The binder covered a hydrophobic patch, rich in aromatic side chains, formed by the strands and neighbouring loops of an outer membrane protein beta-barrel domain-containing protein from Colwellia psychrerythraea. All structures were computed, and every effect on binding was judged from a model's assessment of the interface, not from a measurement.

Target sequence: MILVFSTASMAENSENISVGFGLDHGFLGGKYAINRDKNKYYAALGVLSYSSESGIGLGYGLGWERLIFESNHSAGLFLGTVAATLKSESAITYYGMSANYNYYFSGYSNSSFVLGASVYSGVTSEDVYDKNTSGLLIKIAYQW

Starting binder sequence: SEEEEEEEIIREAEETSKEVLKEAKRQEKEGKMSPAIVALVEAALKSLLKGAREGFAVAALLMLKAFLEHLKNQ

The 74-residue minibinder met the target mainly through its second and third helices. Each step mutated the parent, meaning the best design so far, and was compared with it.

Step 1, G51F, ranked far better and became the parent. The glycine in helix 2 had made no lasting contact, whereas the phenylalanine lay against target F21, F27 and L137. Its ring probably covered a hydrophobic surface that glycine had left bare.

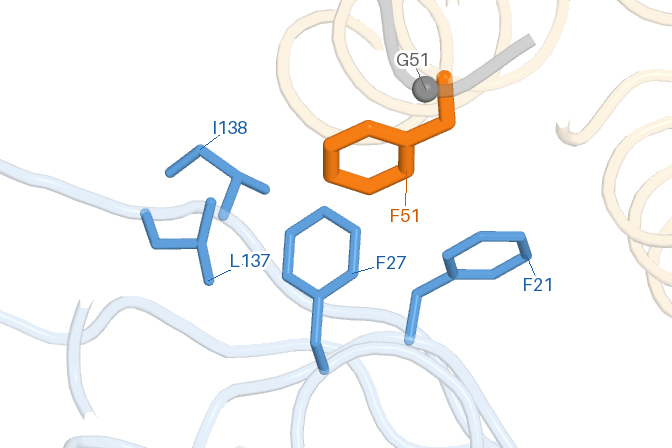
G51F with target F21, F27, L137 and I138, showing the old side chain in gray, the new one in orange and the target in blue. Each close-up shows one of several predicted models, with close polar atoms joined by dashes; the discussion ignores those that don't recur across predictions.

In step 2, A60L sharply decreased predicted affinity and was dropped. The alanine in helix 3 had only grazed target F21. Leucine pressed against it, but binder F51 lost its own contact there, and contact with target I138 shifted from binder A43 to A44 and S47. The added bulk seemed to disturb the seating of helix 2.

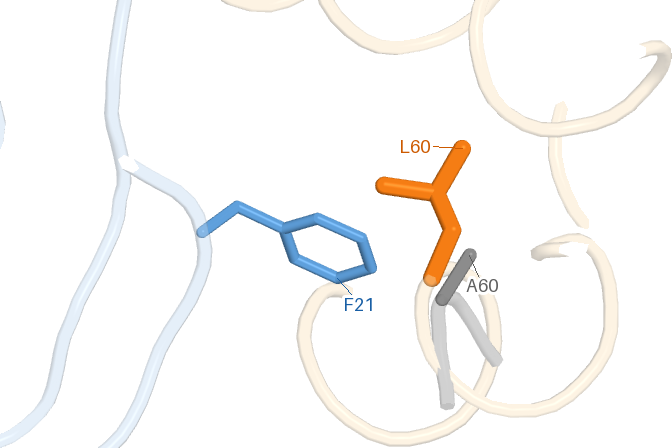
A60L beside target F21.

Step 3 combined A43Q and F67L and ranked far worse. Glutamine kept the alanine's contact with target I138. In helix 3, F67 had reached target F105, F113, L115 and I140, but leucine retained only F113 and I140, and binder A44 also came off L115. Either the smaller leucine or the polar glutamine could have been responsible.

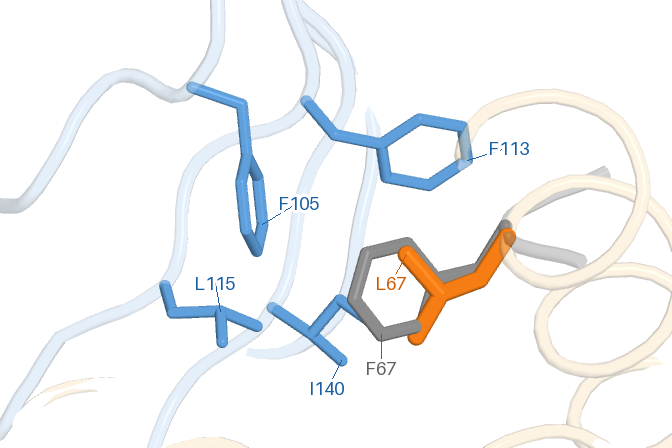
F67L with target F105, F113, L115 and I140.

F67Y, in step 4, also ranked far below the parent. The model could no longer place the binder reliably, so there were no new contacts to compare. Tyrosine adds only a hydroxyl, which may have been hard to accommodate among the nonpolar groups around the original ring.

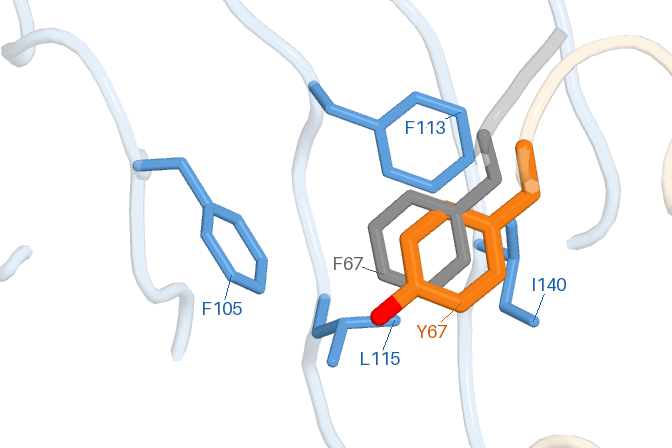
F67Y with target F105, F113, L115 and I140.

Predicted affinity fell steeply with A60W in step 5. Despite its size, tryptophan found no consistent target contact where alanine had brushed target F21. Together with the leucine result, this suggested that position 60 had little room for a large side chain.

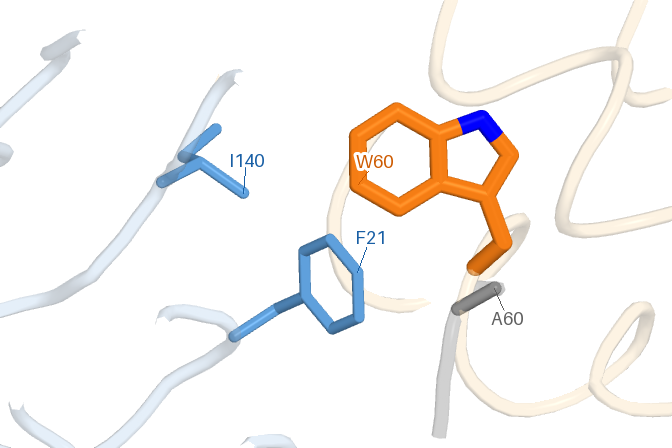
A60W with target F21 and I140.

Step 6 made L40A and V41A together, and the design ranked far worse. Both helix 2 residues had rested on target L115, and with alanines the binding arrangement became uncertain. Their combined hydrophobic bulk appeared to matter, though their separate shares were unknown.

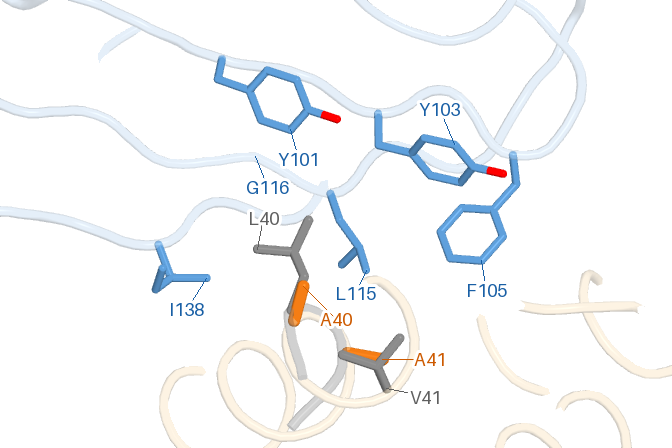
L40A and V41A with target Y101, Y103, F105, L115, G116 and I138.

With L71M in step 7, the ranking was essentially unchanged, so the parent stayed. Leucine had touched target F105 from the end of helix 3, while methionine settled on no target residue. That contact therefore seemed to contribute little.

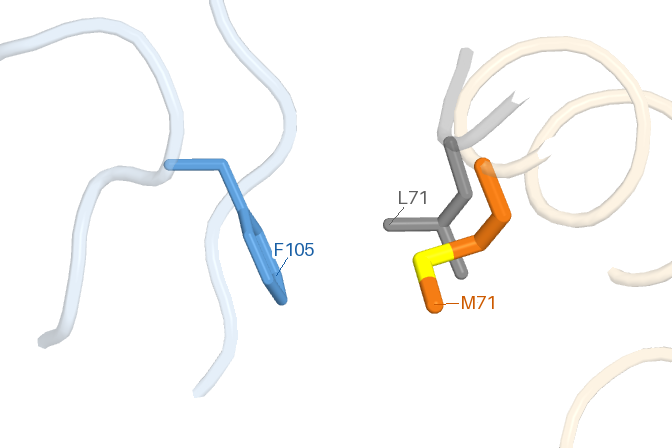
L71M beside target F105.

Step 8, M33K with Q74D, brought a large decrease in predicted affinity. Both positions lay in binder loops. Lysine leaned on target F105, which methionine had only skimmed, and aspartate lost the glutamine's faint contact with target F105 and S106. New charges beside a hydrophobic patch may have been costly, but the contacts alone did not explain the drop.

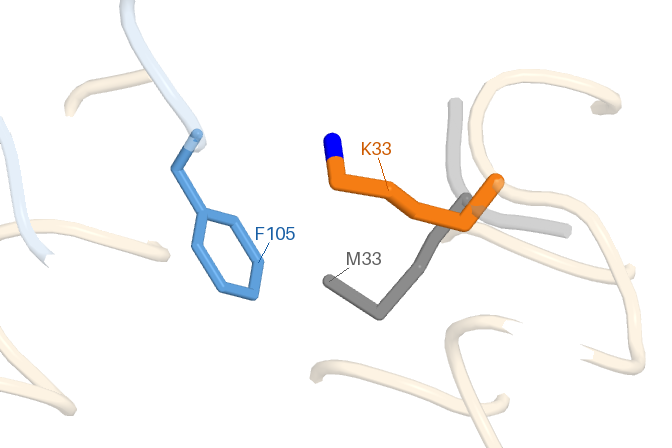
M33K beside target F105.

In step 9, F67I ranked far worse. The phenylalanine's packing among target F105, F113, L115 and I140 gave way to a complex the model could not resolve with confidence. Hydrophobicity alone was evidently insufficient, and the substitutions at this position together pointed to a need for a flat, wholly nonpolar ring.

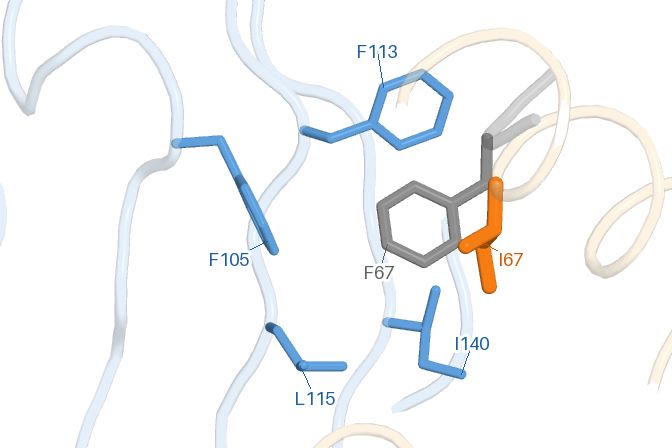
F67I with target F105, F113, L115 and I140.

Step 10, I37L, left predicted affinity about level and was not kept. Leucine in helix 2 met target Y103 and F105 just as isoleucine had, although binder A44 lost touch with target L115. These aromatics seemed to accept either branching pattern.

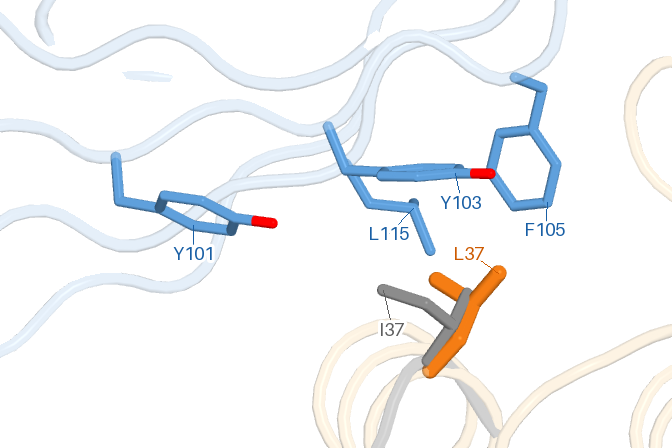
I37L with target Y101, Y103, F105 and L115.

A66M ranked alongside the parent in step 11 and was set aside. Alanine and methionine both contacted target F113 from helix 3, so the longer side chain apparently fitted without gaining a new partner.

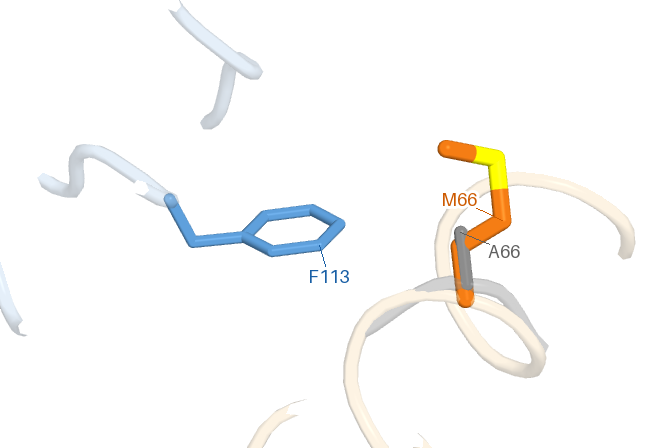
A66M beside target F113.

Step 12 paired A43S with F51M, and predicted affinity decreased. Serine still touched target I138. Methionine kept target F21 and F27 but missed L137, while binder F56 lost target F27 and binder A59 lost target F21 and L28. Binder V41 gained target F105. Removing the ring may have loosened the surrounding cluster, though the polar serine could also have contributed.

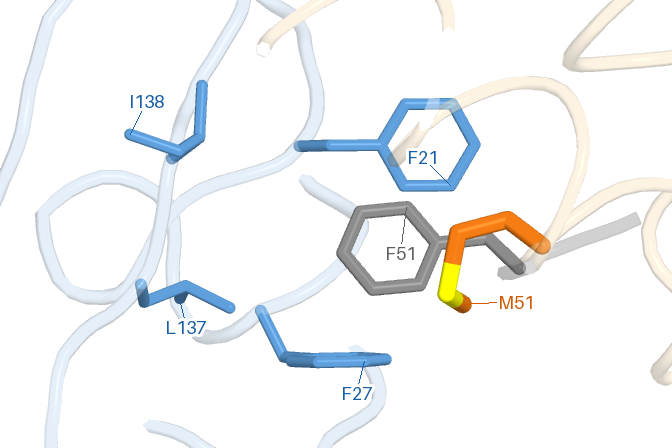
F51M with target F21, F27, L137 and I138.

The combination of M33Q and I37A in step 13 ranked far worse. Methionine had been marginal on target F105 and isoleucine had lain against target Y103 and F105, but the mutant yielded no dependable binding geometry. Lost bulk at position 37 was one plausible cause, and added polarity at position 33 another.

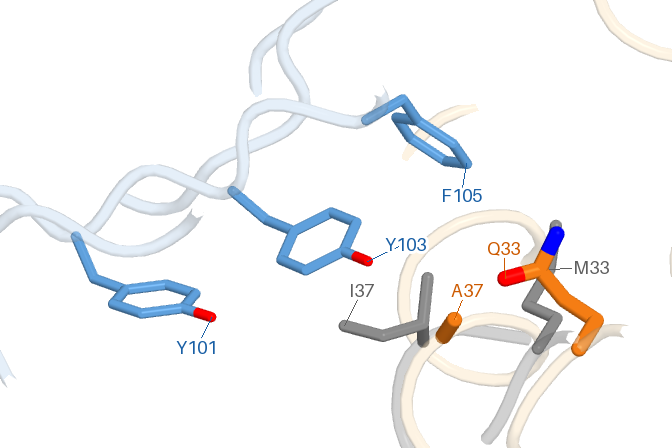
I37A and M33Q with target Y101, Y103 and F105.

In step 14, L48F lowered predicted affinity greatly. The ring in helix 2 contacted target F21 and I140, as leucine had. However, binder M63 left target F113 and met A141, and binder L40 picked up target I138. The larger residue probably forced its neighbours into a poorer fit.

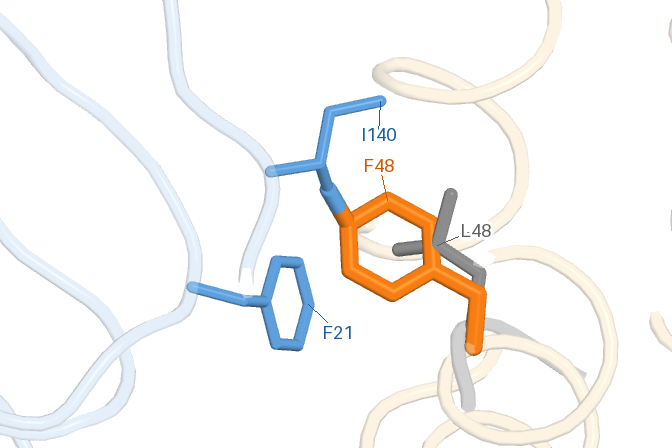
L48F with target F21 and I140.

A43L and M63L, tried together in step 15, ranked worse. Position 43 remained on target I138. In helix 3, methionine had spanned target F113 and I140, whereas leucine touched F21 instead. The loss may have reflected methionine's longer, more flexible reach, but the two mutations were not separated.

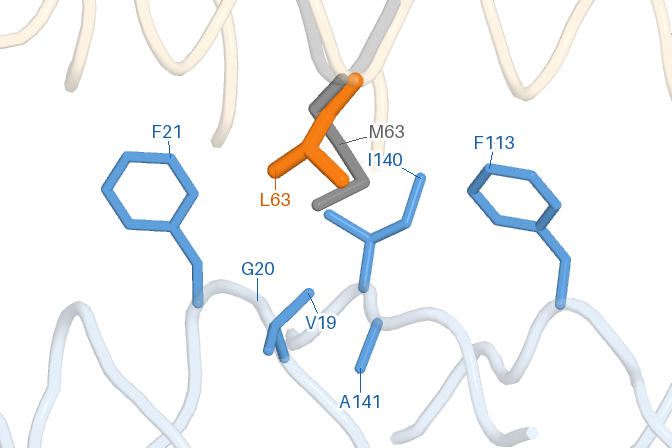
M63L with target V19, G20, F21, F113, I140 and A141.

Step 16 introduced K29R and A59P, which increased predicted affinity, and both were carried forward. Neither lysine nor arginine in helix 1 held a target contact, and proline sat against target F21 and L28 as alanine had. Proline may have stiffened the start of helix 3, but the unchanged contacts offered no explanation, and neither mutation could be credited alone.

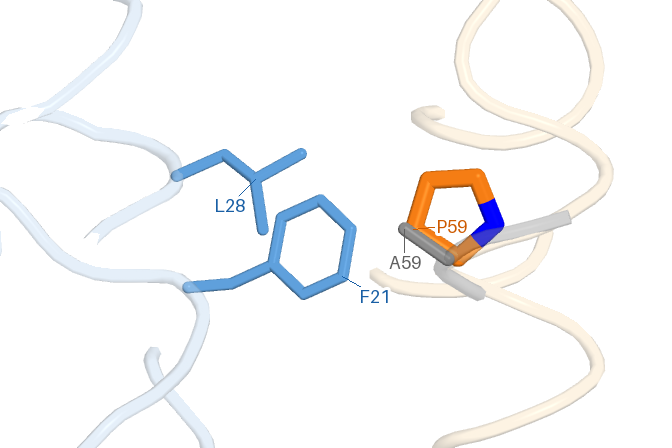
A59P with target F21 and L28.

In step 17, H70F ranked better and was kept. Histidine in helix 3 had contacted target F113, and phenylalanine reached both F113 and F105. A nonpolar ring probably suited these aromatic neighbours better than the polar imidazole did.

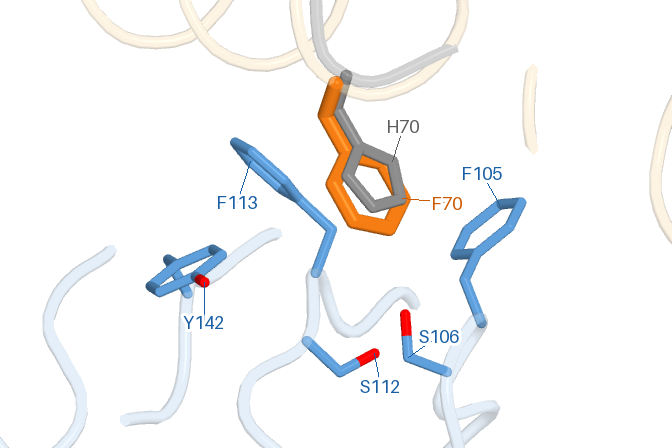
H70F with target F105, S106, S112, F113 and Y142.

The best design overall carried K29R, G51F, A59P and H70F. It ranked far better than the starting binder, and its interface was predicted with confidence.

Final binder sequence: SEEEEEEEIIREAEETSKEVLKEAKRQEREGKMSPAIVALVEAALKSLLKFAREGFAVPALLMLKAFLEFLKNQ

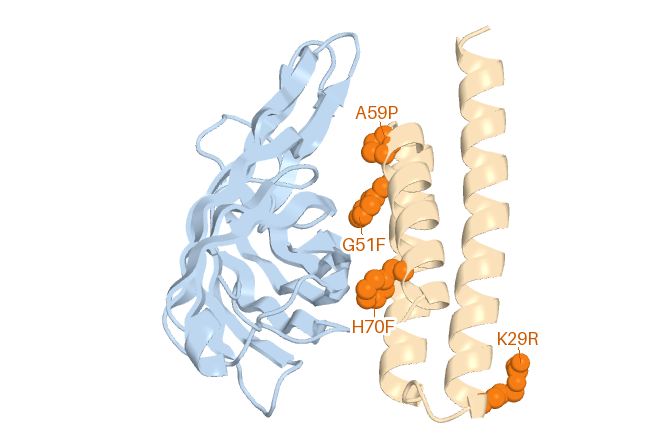
The final complex, with the target in pale blue, the binder in pale orange and the side chains that differ from the start as orange spheres.

For this target, the predictions favored closely fitted hydrophobic side chains. Phenylalanine was preferred at binder position 51 against target F21, F27 and L137, at 67 among target F105, F113, L115 and I140, and at 70 against target F105 and F113. Aliphatic binder residues supported these rings: isoleucine or leucine at 37 on target Y103 and F105, L40 and V41 on target L115, L48 on target F21 and I140, and M63 on target F21, F113 and I140. Binder F56 and P59 covered target F21 and L28, although the proline was only tested alongside K29R. Positions 66 and 71 tolerated methionine without benefit.

The predictions disfavored enlarging binder A60 or L48, replacing F67 even with tyrosine, and trimming L40 and V41 together. Paired mutations that changed A43 or put a polar or charged residue at M33 also ranked worse, though those positions were never tested alone. Extra bulk was favored where it reached uncovered hydrophobic surface and left the neighbouring packing in place.